Replacements in a nanobody against the bacterial endoribonuclease YbeY

Target YbeY: MQVIITNKSRIRISRPYFEKRIKKMARHLKLPHLALGLTFIDDPAIARLNLKFMKKKGATDVLSFPLDSKELLGDIVVSLDTAKKQAKTFCISLKERVMFLVVHGFLHLLGYDHQTERDWKIMSKKERELMKLVG

Starting nanobody: QVQLVESGGGLVQPGGSLRLSCAASGITIDDNPKGWYRQAPGKQRELVARSLMSGRILYADSVKGRFTISRDNDKSTVYLQMNSLKPEDTAVYYCNILAAGGGGDTFYNSWGQGTQVTVSS

This is the structural model for those sequences.
């Protein structure tokens, strides 16, 4: 998988850390032929996208934009501002929290959902599996 | 209602150049992933050039160095500059923009009708 990582936030974060782990996850899921965009932004920027595309006010932690293409899986956009607050709340590192949000967004691009209790259980199980793999 | 209209196609000799335009109405294109796809007769539609949410551009290997995507956000227009055209570039070219669905929780790829590019000696 080609992984295109861009950091537009003032919070510094390792690109090679995520690139390596996303490629490992893609091999495990048998998706080596797709490309993925991963963009790190701040709360004001993700709030703009959340309003424009989801019709919801305020920041969120992650947004996924599926692109129905055989060459590009889609885009994952993460707020490092929100991820940092969540990492503090959950007593984990920023890298670990961001990696979870990336896994969560990746599963949404693959069509996983958490609208029902069944869907939530299936997605949560897959999230745990992938976090162990890349962890 | 999002509408996309491609223009600028035509007949051109090998080695020639064309500039395609895609005029979008009913949408602002500033932050939307957007790009160009093509379909040759009897083949599946393939990626030519696509902007990511970051603004980075993904090009198909077959067009790298020859084709350039650009945009004018004020005119809501996406462009494809095609240089050093080859017979293998003959296809219908489609503009694509990712748009929010009417319900606010859905996304869909909006497509134009396409413009024919024919590269022939």

The site is a largely hydrophobic strand surface, including target Ile4, Phe65, Asp75 and Val77, bordered by helix residues Leu49, Lys52 and Phe53. Numbering runs sequentially along each chain, following no antibody scheme. All structures and binding outcomes here are computed, not measured.

1. Once p.Leu52Phe + p.Met53Phe + p.Gly102Arg is introduced, the predicted interaction strengthens. In CDR2, Phe52 trades target Leu72 for Leu36 and Gly37, while binder Phe53 keeps methionine's contacts and adds target Phe53. Binder Arg50 gains a salt bridge to target Asp75; CDR3's Arg102 finds no steady partner. The rings plausibly cover this surface better, though no replacement is isolated. This becomes the running best.

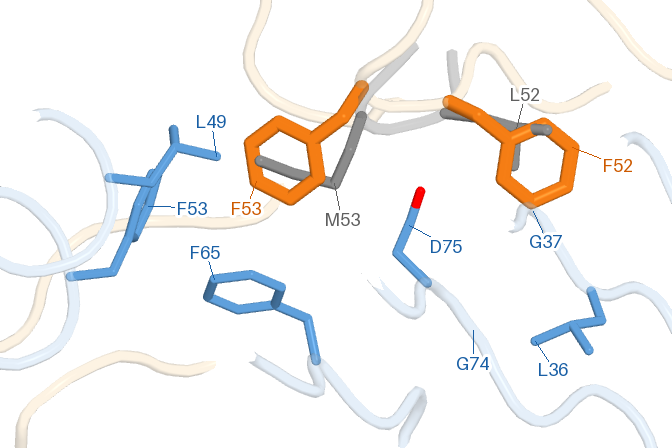
p.Leu52Phe and p.Met53Phe by target Leu36, Gly37, Phe53 and Phe65, with old side chains gray, new ones orange and the target blue. Throughout, dashed lines are the polar contacts of just the one model drawn; the discussion ignores those that don't recur across predictions.

2. Per the model, binding after p.Thr106Pro + p.Phe107Tyr + p.Asn109Asp moves downward. Along CDR3, Pro106 lets go of target Met54, Tyr107 retains only Pro66 from a patch that included Phe53, Met54 and Phe65, and Asp109 loses a hydrogen bond to Pro66's backbone. Any of these losses could contribute, and the variant is dropped.

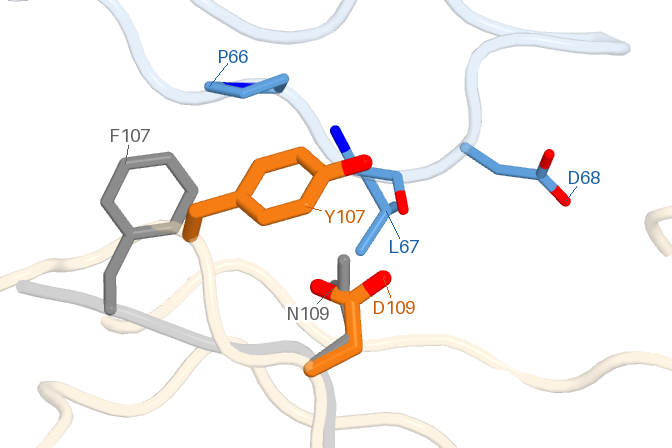
p.Phe107Tyr and p.Asn109Asp near target Pro66, Leu67 and Asp68, with the old binder laid onto the new pose.

3. Once p.Leu98Glu + p.Thr106Pro is made, the modelled interaction is strengthened. The local contacts do not explain it: CDR3's Glu98 leaves target Phe53 and Phe65 for Leu67, near the like-charged Asp75, and Pro106 again loses Met54. But the pose shifts, and CDR1's Thr28 and Asp31 gain, respectively, hydrogen bonds to target Lys52 and a salt bridge to Arg48, which may compensate. Both replacements are carried forward.

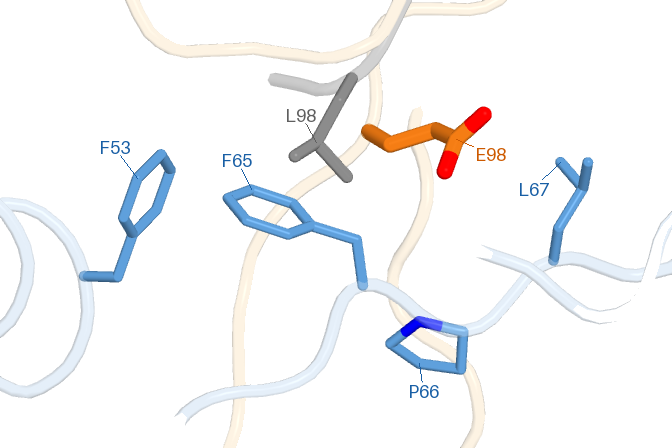
p.Leu98Glu beside target Phe53, Phe65, Pro66 and Leu67.

4. Introduced into the binder, p.Phe53Trp + p.Glu98Asp + p.Gly101Ser gives a predicted affinity that is severely compromised, with no reliable placement on the target. In the running best, binder Phe53 nestles among target Thr39, Leu49, Phe65 and Val77, Glu98 touches Leu67, and Gly101 hydrogen-bonds to Ser64. Crowding by tryptophan or serine, or aspartate's shorter reach, could be responsible.

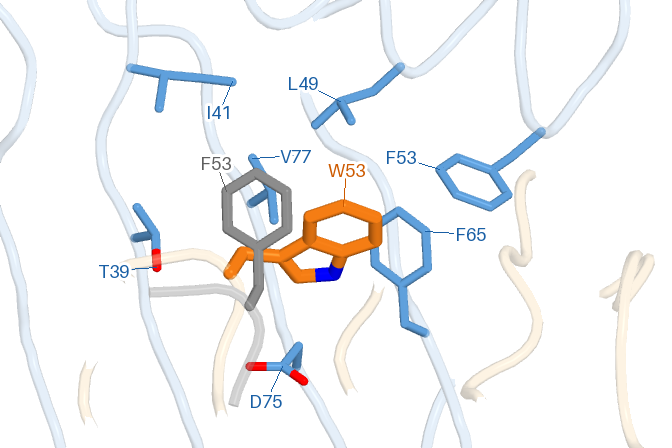
p.Phe53Trp among target Thr39, Leu49, Phe65 and Val77.

5. In this variant, p.Pro33Ile + p.Arg102Gly renders the modelled binder far less sticky, leaving its position uncertain. CDR1's Pro33 rests on target Phe65 and Asp75. Arg102, since the pose shift, contacts target Met54 and Leu63, hydrogen-bonds to Thr60 and Val62, and pairs with Asp61. Glycine strips away that side chain, though isoleucine may share the blame.

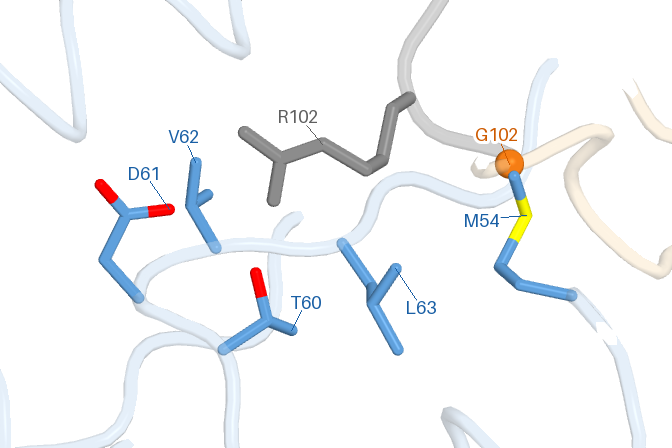
p.Arg102Gly near target Met54, Thr60, Asp61 and Val62, with the variant laid onto the earlier pose.

6. Once p.Pro33Met + p.Phe107Leu is introduced, the predicted interaction weakens sharply and no convincing complex forms. Binder Phe107 by now only grazes target Pro66, so suspicion falls on exchanging the compact proline against target Phe65 for a long, flexible chain. The pair cannot settle that.

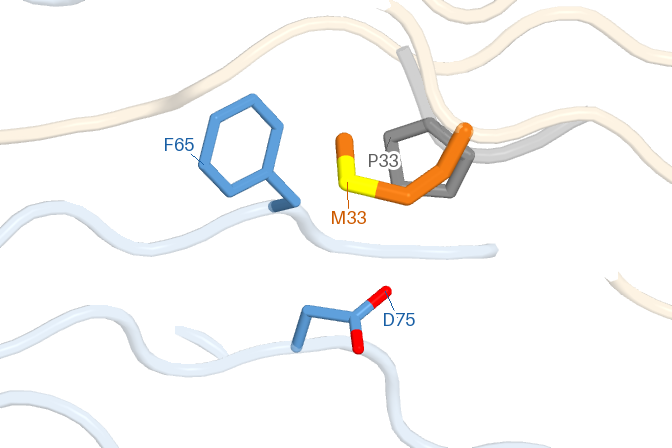
p.Pro33Met against target Phe65 and Asp75.

7. Per the model, binding after p.Arg56Ala moves upward. Both side chains at this CDR2 position lie against target Ile4, and no new contact explains the gain. Perhaps a methyl group suffices on that hydrophobic spot, without the cost of confining a long, charged chain. This is the new running best.

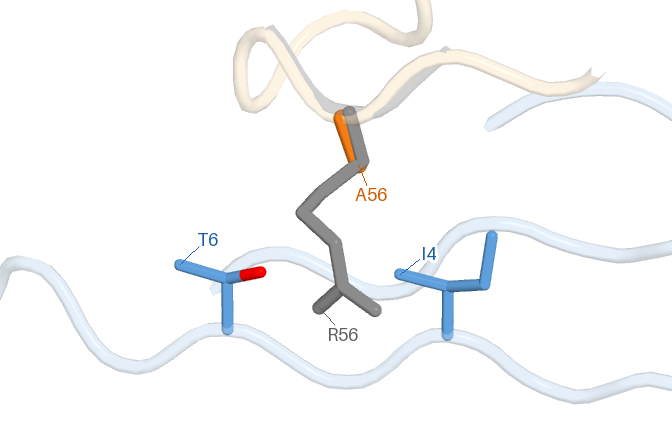
p.Arg56Ala beside target Ile4 and Thr6.

8. Once p.Glu98Asp is made alone, the computed interaction is badly undermined and docking becomes unreliable. Charge is unchanged, so length seems to matter: one methylene shorter, aspartate may miss target Leu67 or hold its carboxylate awkwardly near Asp75. This replacement could by itself account for variant 4.

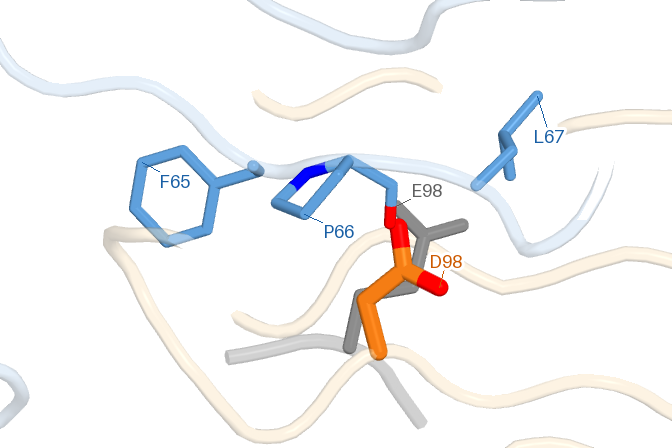
p.Glu98Asp near target Phe65, Pro66 and Leu67.

9. Introduced into the binder, p.Phe53Thr gives a much lower expected affinity and no settled pose. The ring spans target Thr39, Leu49, Phe65, Asp75 and Val77, with its backbone hydrogen-bonded to Asp75. Small, polar threonine probably leaves that hollow unfilled.

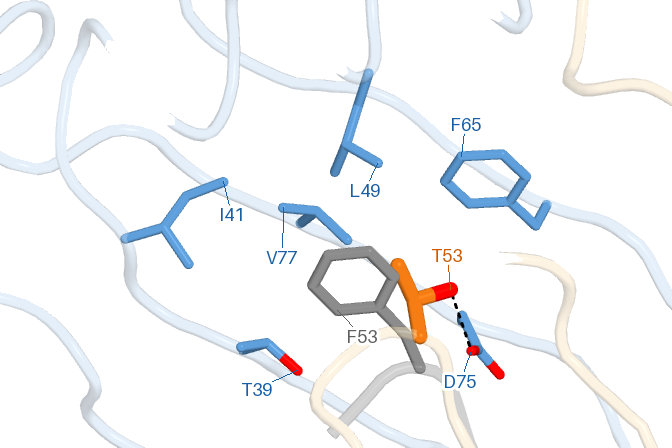
p.Phe53Thr facing target Thr39, Leu49, Phe65 and Val77.

10. Here p.Phe53Thr + p.Asn109Gly renders the binder far less sticky in the prediction, again without a dependable pose. Binder Asn109 only brushes target Pro66, Leu67 and Asp68. Threonine alone already costs heavily, and a more flexible CDR3 offers no rescue.

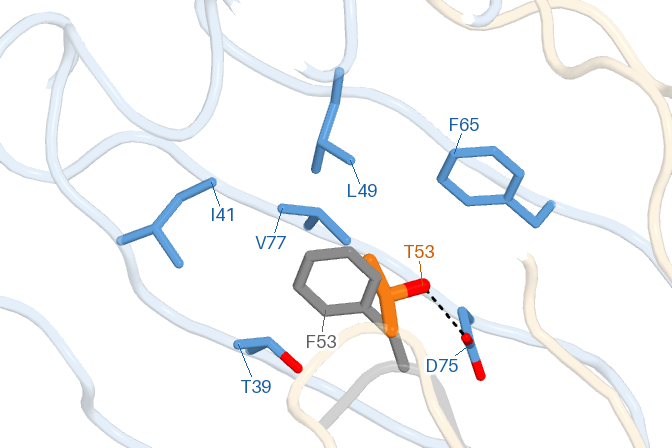
p.Phe53Thr amid target Ile41, Leu49, Phe65 and Val77.

11. Once p.Pro33Gly is introduced, the modelled interaction weakens greatly and the binder finds no firm seat. Glycine removes the ring lying on target Phe65 and Asp75 and frees the CDR1 backbone. Taken with the isoleucine and methionine variants, this suggests that proline's particular shape and rigidity matter.

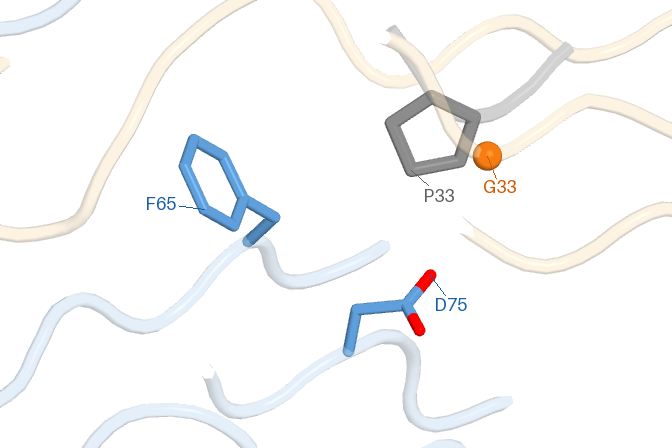
p.Pro33Gly next to target Phe65 and Asp75.

12. Per the model, binding after p.Phe53Leu moves steeply downward, with no trustworthy docking. Hydrophobicity alone seems insufficient between target Leu49, Phe65 and Val77. Branched leucine may lack the reach of phenylalanine, or of the methionine that sat here in the starting design.

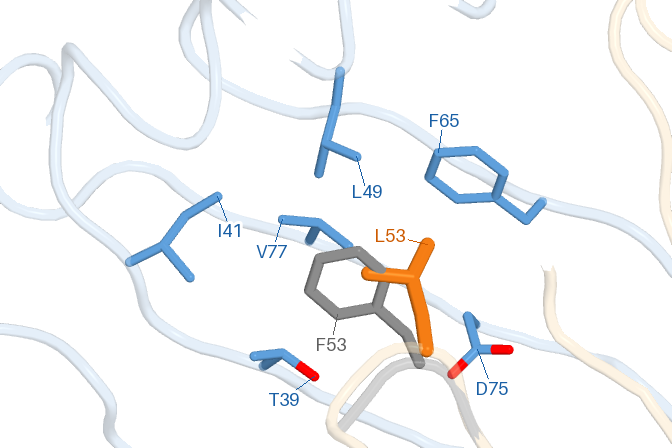
p.Phe53Leu among target Thr39, Leu49, Phe65 and Val77.

13. Once p.Asn32Arg + p.Phe52Thr + p.Arg102Tyr is made, the predicted interaction is severely undermined and the pose is unresolved. Three contact points change together. Binder Asn32 hydrogen-bonds to target Lys52, which arginine could repel; Phe52 covers target Ile4, Leu36, Gly37 and Leu72, probably too much for threonine; and Arg102 donates a hydrogen bond to target Val62's backbone that tyrosine may not reproduce.

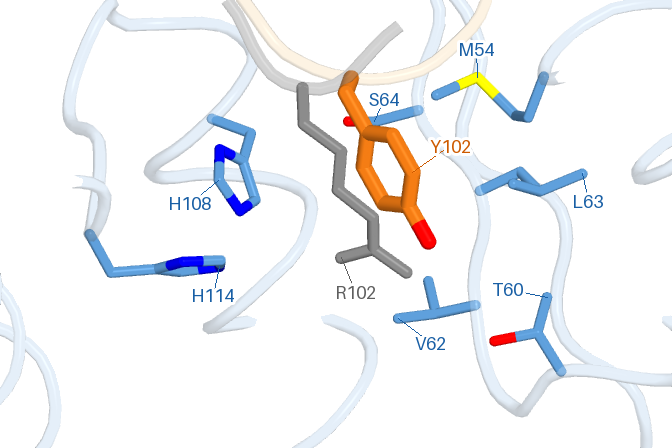
p.Arg102Tyr near target Met54, Val62, Leu63 and His108.

14. Introduced into the binder, p.Ile27Asp + p.Leu58Gln gives a far poorer computed affinity and an uncertain placement. Direct contacts explain little: CDR1's Ile27 has no steady partner, and CDR2's Leu58 merely skims target Gln2, Ala35 and Leu72. Polar residues here might disturb the nanobody's own loop packing.

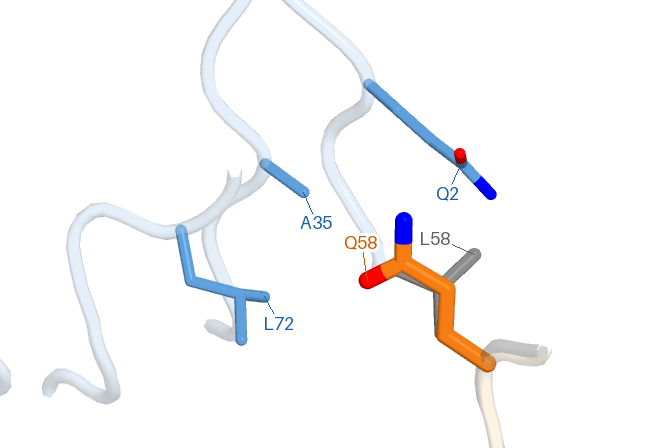
p.Leu58Gln near target Gln2, Ala35 and Leu72, with the variant laid onto the earlier pose.

15. In this variant, p.Ala56Val + p.Gly101Leu + p.Asn109Leu renders the modelled binder much less sticky, with no credible complex. Binder Ala56 touches target Ile4 and Asn109 is peripheral, whereas Gly101 pairs backbone to backbone with target Ser64. Leucine could obstruct that close approach, though Gly101 is never replaced alone.

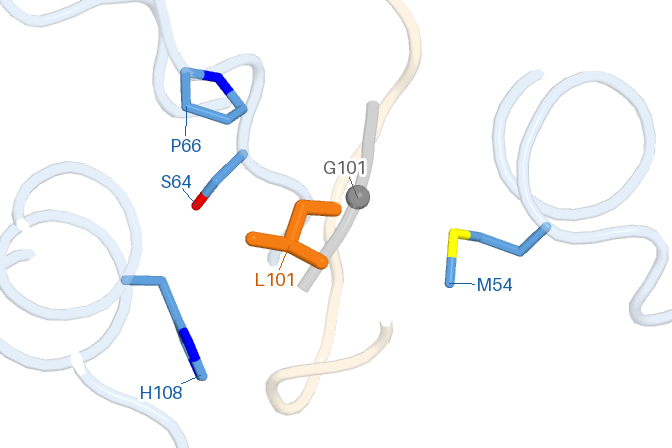
p.Gly101Leu beside target Met54, Ser64, Pro66 and His108.

The overall best is variant 7, carrying p.Leu52Phe + p.Met53Phe + p.Arg56Ala + p.Leu98Glu + p.Gly102Arg + p.Thr106Pro. It is predicted to bind far better than the starting design, with moderate confidence in the interface.

Final nanobody: QVQLVESGGGLVQPGGSLRLSCAASGITIDDNPKGWYRQAPGKQRELVARSFFSGAILYADSVKGRFTISRDNDKSTVYLQMNSLKPEDTAVYYCNIEAAGRGGDPFYNSWGQGTQVTVSS

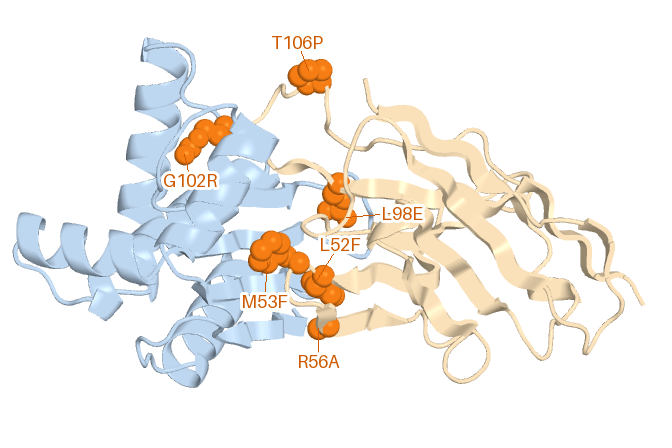
The whole final complex, target pale blue and binder pale orange, with side chains that differ from the start as orange spheres.

Against YbeY, the predictions favor an aromatic CDR2, with binder Phe53 between target Leu49, Phe65 and Val77, Phe52 over Ile4 and Leu36, and a small alanine at 56. Single replacements also support binder Pro33 against target Phe65, and glutamate over aspartate at 98. Less directly, the models favor keeping binder Thr28 and Asn32 hydrogen-bonded to target Lys52, Arg50 paired with Asp75, Gly101 against Ser64, and Arg102 reaching Val62's backbone. They argue against shorter side chains at binder positions 53 and 98, against losing proline at 33 and, more tentatively, against bulk at 101 or making 27 and 58 polar together.